Student: The target is a type II toxin-antitoxin system HicB family antitoxin from Desulfovibrionaceae.

Target sequence: MRITIQMTQESDLVWRASALELPEVEARGESPQRAAQKVQALALRRLAERLEGDDFVPVLEDIAFDMPYFEPVAER

Starting antibody Fv, numbered sequentially along each chain: VH: DVKLQESGGGLVQPGGSLKLSCAASGFTVDKYLMSWVRQTPEKRLEWVAYITSEEGKTYYPDTVKGRFTISRDNAKNTLYLQMNSLKEDTAMYYCARAERDKKYGNYMDVWGAGTTVTVSS VL: DIQMTQSPSSLSASLGGKVTITCKASQDLLRFLAWYQHKPGKGPRLLIHYTSRLQPGIPSRFSGSGSGRDYSFSISNLEPEDIATYYCLQQSPPATFGGGTKLEIK

Structure prediction before any mutation:
Amino acid sequence: MRITIQMTQESDLVWRASALELPEVEARGESPQRAAQKVQALALRRLAERLEGDDFVPVLEDIAFDMPYFEPVAER
Amino acid sequence: DVKLQESGGGLVQPGGSLKLSCAASGFTVDKYLMSWVRQTPEKRLEWVAYITSEEGKTYYPDTVKGRFTISRDNAKNTLYLQMNSLKEDTAMYYCARAERDKKYGNYMDVWGAGTTVTVSS
Amino acid sequence: DIQMTQSPSSLSASLGGKVTITCKASQDLLRFLAWYQHKPGKGPRLLIHYTSRLQPGIPSRFSGSGSGRDYSFSISNLEPEDIATYYCLQQSPPATFGGGTKLEIK
């Protein structure tokens, strides 16, 4: 399973990170690294809850986090 | 024209105090993250203080925490660095403005020419 | 804190040539890295932020690239005005600088 982490700076010392593939998984931190780490923790906790619950989910073979590379050109 | 001008450097004895000023023109200091950065005699650059836009929260590395205080006077459009208990603090001191972009983060885009602080007996 | 290792510490190159400077971080910078030029008697000048974004008025012969912990900065078509010390800066609090690279041109 690949999880894409999106990142925006909201103020001088506040970064917001979110997981594209896991709705409502987001966190804020005082650095991009800290915000990303918090989102990773929340994403892993959310996946663990799915596997522990009654939901029928596939066996996870791997988990990867992608940080989107943002080109300076605006047209994507 | 966006400019920064530092002043107040000089020769000071160990244990002494000095206050640096940084006059800004072409922008208002409370709208930007402002910082002091120093260059040591070994030509290394070191961050020494931040003050955030609007709320004016301050941050320091452990090497100067408790000895240095960053502040600003919005009416004079001036940034300050109060330096107390001076010791291994000989350096060229720069003030800098950080621009911010939602995608690209903070970056110090405008710097002054610096003011020299020499700590010796 | 994020530690920055910049290399080389100095280099000498010919006019019209190309040089490359590298910075390695102790952890992922998520591309939040800037490059500065510093000349004696002047303040540092921002050349590049966010790995590869040139500042307005900076010639395209300056370039940056990298991801993760490994970043590069290049100057092509070297000119006499490029004699300076160059620094990388990781932008996340607390901001930290590379040790610098002194460029000389023969």

Tutor: The structures here are computed rather than measured, so every effect on binding is a prediction.

Student: I'm worried light-chain Ser92Asp might wreck binding. Should I be?

Tutor: No, predicted binding stays about the same, so the starting design stands. This CDR-L3 residue trades a hydrogen bond to target Gln33 for packing against Ser31 and Pro32. Heavy-chain Lys57 and Tyr59 gain polar contacts with target Glu30, which may compensate.

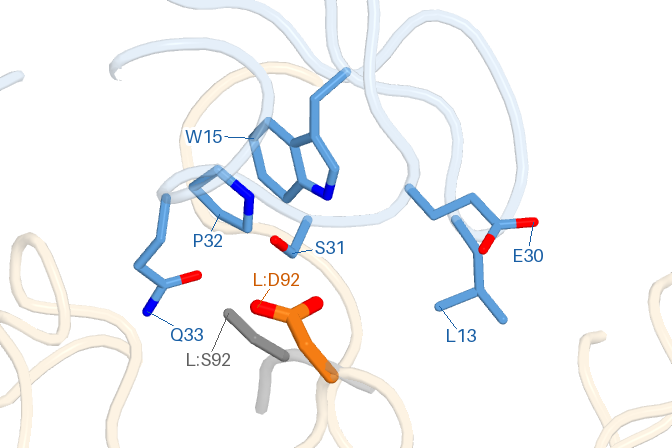
Light-chain Ser92Asp near target Ser31, Pro32 and Gln33, with the old side chain gray, the new one orange and target residues blue. Only one of the repeated predictions is pictured each time, with dashes for its possible hydrogen bonds; the text goes by what most predictions agree on, which may be fewer bonds.

Student: Were the binder to carry light-chain Leu30Arg, how would it fare?

Tutor: Likely worse than the starting design. The leucine, in CDR-L1, rests against target Pro32 and Met67, a nonpolar patch that probably suits a charged group poorly. The variant can't be placed reliably, so arginine's contacts are unknown.

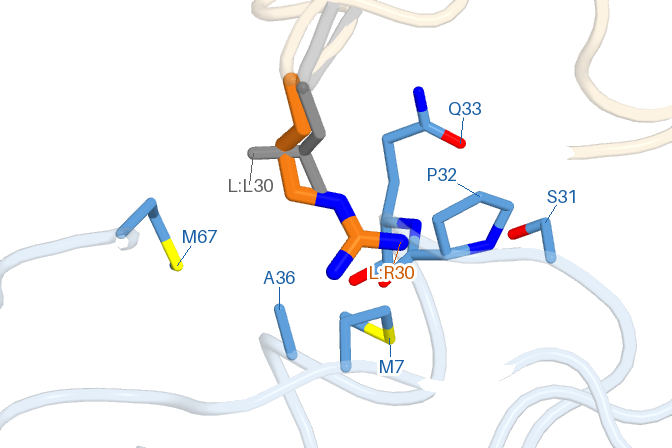
Light-chain Leu30Arg, laid onto the earlier design's pose, near target Pro32 and Met67.

Student: Would light-chain Pro93Phe hurt the binder's grip?

Tutor: No, it is predicted to improve it, and this becomes the best design so far. Both residues sit against target Leu13 from CDR-L3. With the partner unchanged, I infer that the larger aromatic ring covers that hydrophobic side chain better.

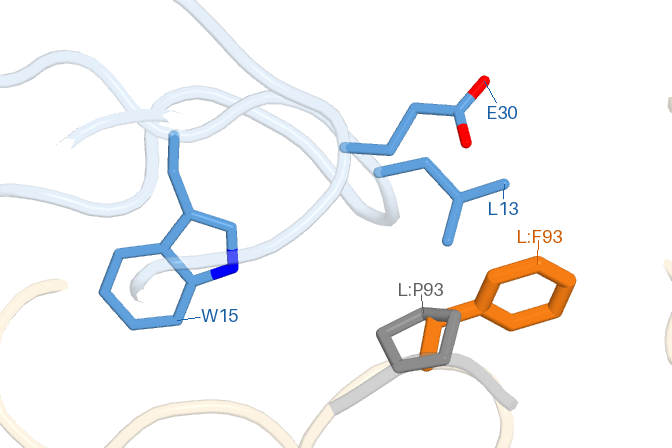
Light-chain Pro93Phe near target Leu13, Trp15 and Glu30.

Student: What would you expect from heavy-chain Tyr59Trp together with light-chain Phe32Gly?

Tutor: Much weaker predicted binding, so both are dropped. Heavy-chain Tyr59, in CDR-H2, lies against target Leu13, and light-chain Phe32, in CDR-L1, against target Trp15 and Pro32. Glycine might leave a hole and tryptophan might crowd its site, but the variant has no dependable pose and neither mutation can be singled out.

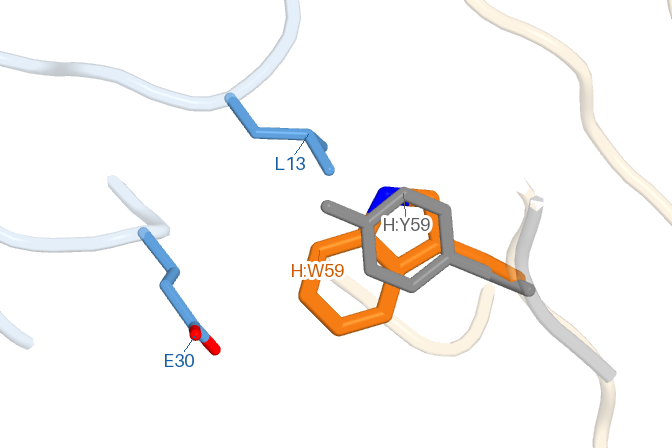
Heavy-chain Tyr59Trp, laid onto the earlier design's pose, near target Leu13 and Glu30.

Student: Quick question: does light-chain Ser92Gln make it bind better?

Tutor: No, it is predicted to bind worse, and serine stays. Glutamine touches target Pro32 but loses the hydrogen bond to Gln33. The longer side chain may fit poorly, though that bond can't be the whole story, since aspartate lost it without an evident cost.

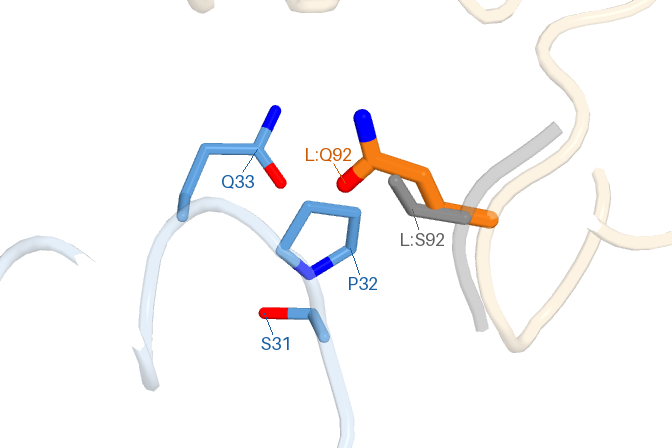
Light-chain Ser92Gln near target Ser31, Pro32 and Gln33.

Student: Should I worry about light-chain Phe32Tyr?

Tutor: No, it is expected to enhance binding, and it joins Phe93 in the best design so far. Tyrosine keeps the ring against target Trp15 and Pro32. Elsewhere, light-chain Arg53 reaches target Val73, while light-chain Leu30 leaves target Gln33. The added hydroxyl shows no hydrogen bond to the target, so the contacts don't clearly explain the gain.

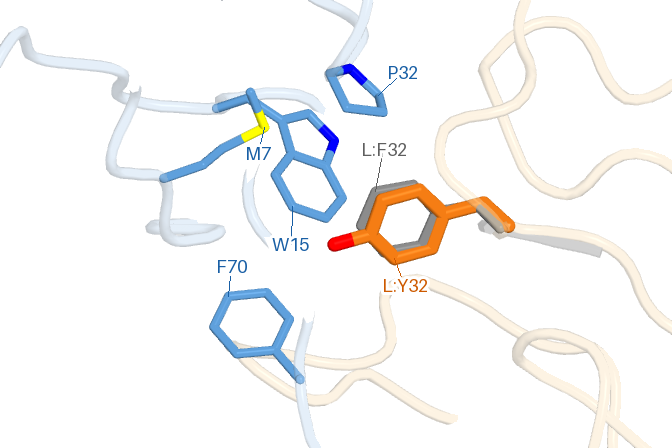
Light-chain Phe32Tyr near target Trp15 and Pro32.

Student: How would heavy-chain Asp101Asn fare against the best design so far?

Tutor: Likely worse, so aspartate stays. Either residue at this CDR-H3 position only grazes target Gln9. Heavy-chain Lys102 and Asn106 gain contacts with target Thr8 and Gln9, while light-chain Arg53 loses target Val73. That leaves the cause unclear, though the negative charge might help shape this lysine-bearing loop.

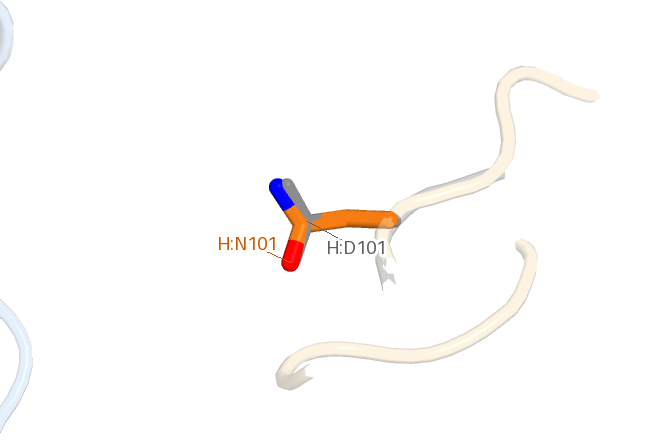
Heavy-chain Asp101Asn, with no target residue close enough to be drawn.

Student: Would heavy-chain Arg100Ser with light-chain Leu29Pro hurt the grip?

Tutor: No, the pair is predicted to improve it, and both are carried forward. In CDR-H3, arginine lay along target Gln9 and Ser11 and formed a salt bridge with Asp12. Serine instead sits against Asp12 and hydrogen-bonds to it, while the heavy-chain Asp101 backbone gains a bond to target Gln9.

In CDR-L1, leucine hardly met target Gln33, whereas proline's backbone hydrogen-bonds to it, replacing a bond from light-chain Asp28. Both loops may settle better, but the credit can't be divided.

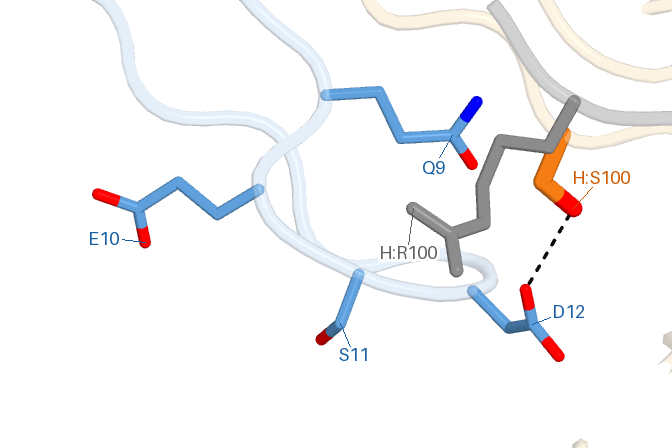
Heavy-chain Arg100Ser near target Gln9, Ser11 and Asp12.

Student: What would light-chain Ser92Asp do in this updated design?

Tutor: It is predicted to weaken binding greatly, so it isn't kept. Here serine touches target Pro32 and hydrogen-bonds to Gln33. Aspartate gives up both to bond with target Ser31, and heavy-chain Ser100 stops packing against target Asp12. The Glu30 contacts gained earlier don't appear as gains this time, which may be why a once-tolerated mutation now costs so much.

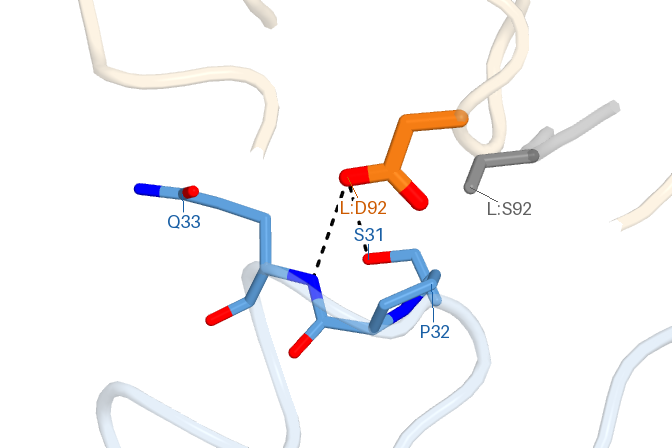
Light-chain Ser92Asp near target Ser31, Pro32 and Gln33.

Student: Does heavy-chain Ser100Arg with light-chain Phe93Pro make it bind better?

Tutor: No, predicted binding is far worse, and neither reversal is kept. Arginine regains its salt bridge with target Asp12, but the backbone bonds from heavy-chain Asp101 and Lys102 to target Gln9 and Thr8 go. Proline keeps target Leu13 but lacks the Glu30 contact that phenylalanine now makes. Either mutation could be responsible.

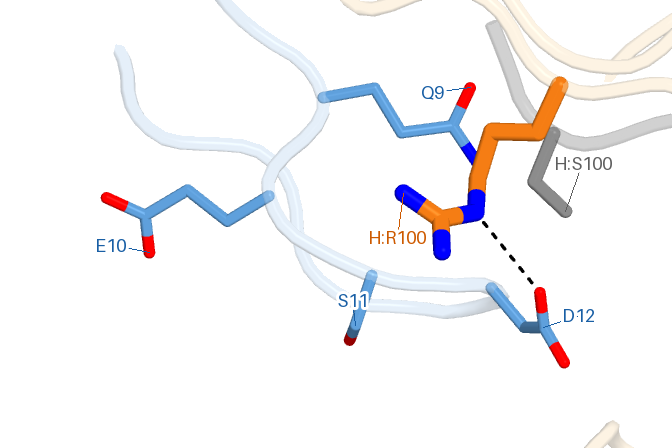
Heavy-chain Ser100Arg near target Gln9, Ser11 and Asp12.

Student: I'm worried about heavy-chain Ser100Ile. Should I be?

Tutor: Yes, binding is predicted to worsen sharply, so serine stays. Isoleucine touches target Gln9, Ser11 and Asp12, but its side chain can't hydrogen-bond to Asp12. The same backbone bonds from heavy-chain Asp101 and Lys102 disappear as in the arginine variant. I infer that a small polar residue lets CDR-H3 lie well against the target's strand.

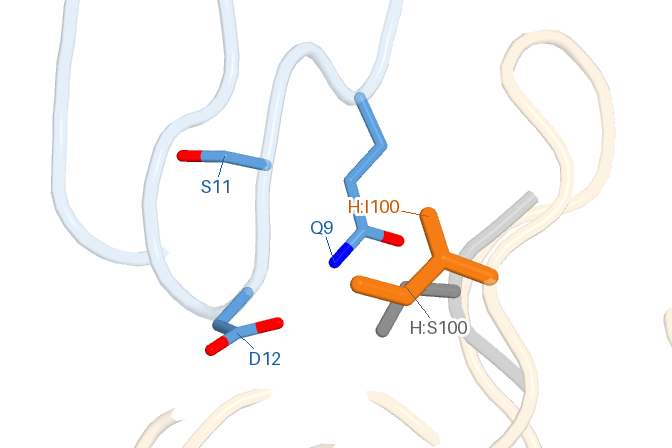
Heavy-chain Ser100Ile near target Gln9, Ser11 and Asp12.

Student: Were the binder to carry light-chain Phe93Pro alone, how would it fare?

Tutor: Likely far worse than the best design so far. Proline touches target Leu13 and Ser31 but loses Glu30, and heavy-chain Ser100 no longer packs against target Asp12. This supports keeping the large ring. It also means proline could account for the double reversal's drop, leaving arginine's share unresolved.

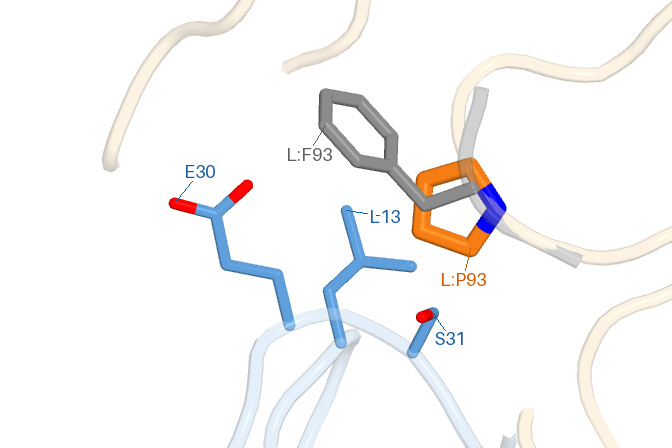
Light-chain Phe93Pro near target Leu13, Glu30 and Ser31.

Student: Would heavy-chain Leu33His with heavy-chain Lys103Met hurt the grip?

Tutor: Yes, the pair is predicted to weaken it severely and is dropped. The leucine, in CDR-H1, lies against target Asp12 and Leu13, and the lysine, in CDR-H3, against target Phe70. Histidine is more polar than leucine, and methionine removes a charge. Without a trustworthy pose or separate variants, I can't say which matters.

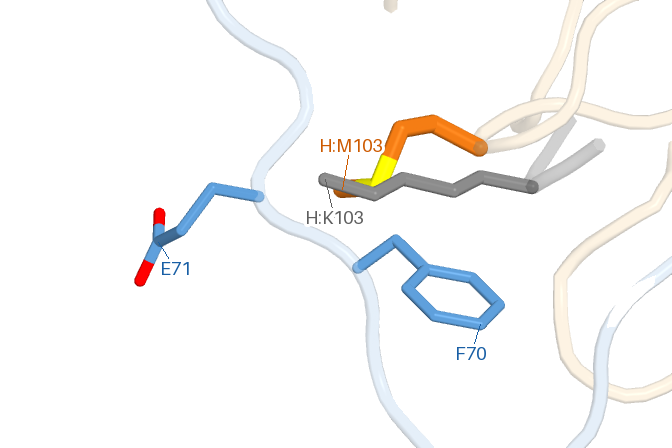
Heavy-chain Lys103Met, laid onto the earlier design's pose, near target Phe70 and Glu71.

Student: What would you expect light-chain Tyr50Phe with light-chain Arg53Tyr to do?

Tutor: I'd expect them to weaken binding, so CDR-L2 stays as it is. Phenylalanine still meets target Phe70 but lacks the hydroxyl for a hydrogen bond to its backbone. Arginine rested on target Pro72, whereas the new tyrosine just brushes Glu71. Heavy-chain Tyr104 also loses its bond to the target Glu71 backbone. Together these changes seem to loosen the modeled hold on that loop.

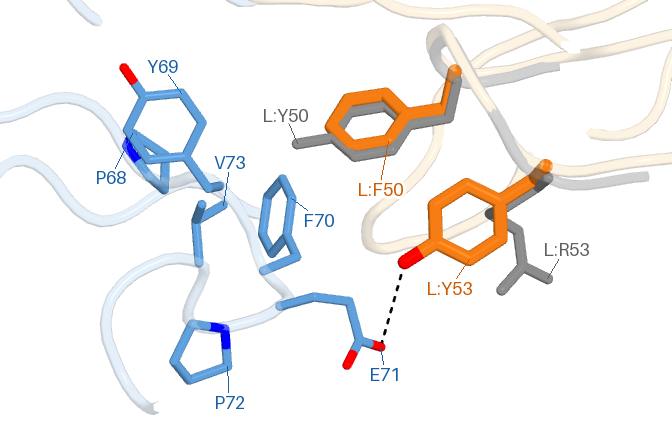
Light-chain Arg53Tyr and Tyr50Phe near target Phe70, Glu71 and Pro72.

Student: Does heavy-chain Lys57Arg make it bind better?

Tutor: No, predicted binding stays about the same, and lysine is retained. It only skims target Glu30 from CDR-H2, while arginine hydrogen-bonds to the backbone of target Asp12. The charge is conserved, and a bond at this apparently peripheral position may add little over one to water.

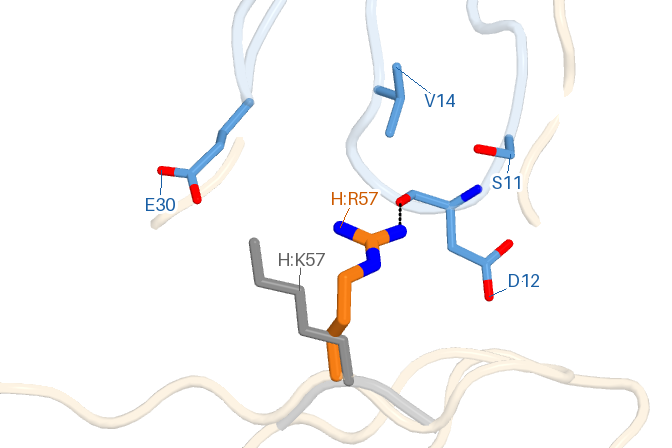
Heavy-chain Lys57Arg near target Asp12 and Glu30.

Student: Could heavy-chain Ser53Arg wreck binding?

Tutor: No, it seems to leave predicted binding alone, and the design is unchanged. This CDR-H2 serine hydrogen-bonds to target Asp12 through both backbone and side chain. Arginine keeps the backbone bond, packs against Asp12 and forms a salt bridge with it. The cost of desolvating and ordering that long side chain may cancel the benefit.

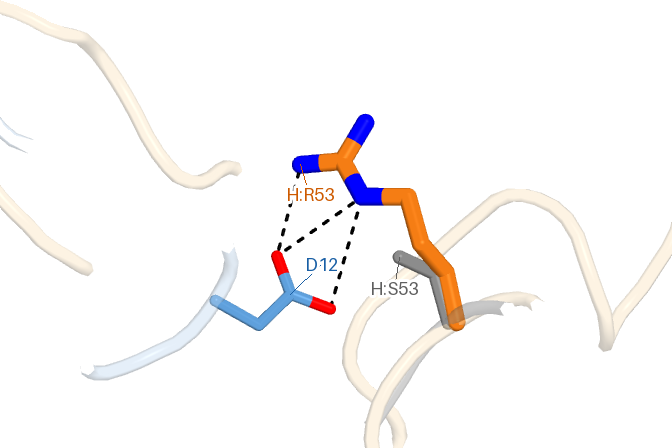
Heavy-chain Ser53Arg near target Asp12.

Student: How would light-chain Leu30Gln fare against the best design so far?

Tutor: Likely far worse, so leucine stays. It touches target Pro32, Gln33 and Met67, while glutamine keeps only Gln33. New heavy-chain contacts with target Asp12, Leu13 and Glu30 don't appear to compensate. Together with the arginine variant, this suggests the position needs a hydrophobic side chain.

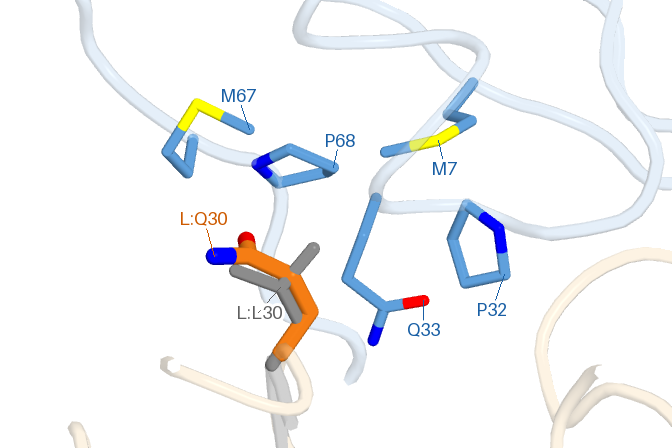
Light-chain Leu30Gln near target Pro32, Gln33 and Met67.

Student: Which design is best overall?

Tutor: The one with heavy-chain Arg100Ser and light-chain Leu29Pro, Phe32Tyr and Pro93Phe. It is predicted to bind far better than the starting design, and its interface is modeled with confidence.

Final sequence: VH: DVKLQESGGGLVQPGGSLKLSCAASGFTVDKYLMSWVRQTPEKRLEWVAYITSEEGKTYYPDTVKGRFTISRDNAKNTLYLQMNSLKEDTAMYYCARAESDKKYGNYMDVWGAGTTVTVSS VL: DIQMTQSPSSLSASLGGKVTITCKASQDPLRYLAWYQHKPGKGPRLLIHYTSRLQPGIPSRFSGSGSGRDYSFSISNLEPEDIATYYCLQQSFPATFGGGTKLEIK

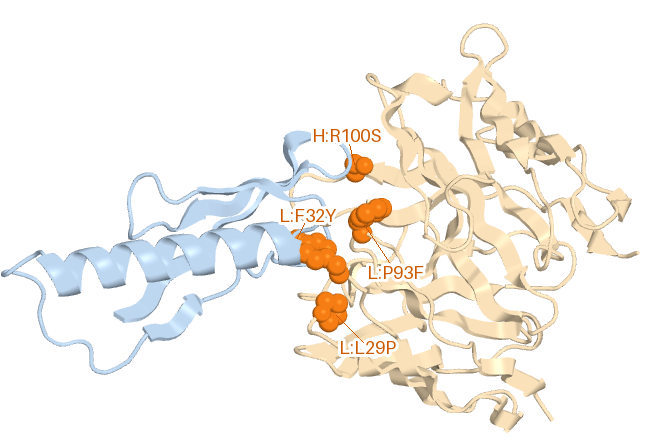
The whole final complex, with the target pale blue, the binder pale orange and side chains that differ from the start as orange spheres.

Student: What does this target want from a binder?

Tutor: The predictions favor hydrophobic cover on its nonpolar patches. That means a large ring at light-chain 93 against target Leu13, tyrosine at light-chain 32 against target Trp15 and Pro32, and leucine at light-chain 30 against target Pro32 and Met67.

At polar sites they favor compact hydrogen-bonding residues: heavy-chain Ser100 for target Asp12 and light-chain Ser92 for target Gln33. Heavy-chain Ser53 also engages Asp12, though arginine does about as well there. The CDR-H3 backbone bonds to target Thr8 and Gln9, and heavy-chain 101 prefers aspartate to asparagine.

Light-chain Tyr50 and Arg53 and heavy-chain Lys103 and Tyr104 hold the target loop from Phe70 to Pro72, while heavy-chain Leu33 and Tyr59 flank target Leu13. None was changed alone, so their individual worth is uncertain, as is that of light-chain Pro29.

The predictions argue against polar or charged residues at light-chain 30, proline at light-chain 93, glutamine or aspartate at light-chain 92 in the improved designs, and a bulky hydrophobic residue at heavy-chain 100. They also suggest that an added salt bridge is no guarantee of a gain in predicted affinity.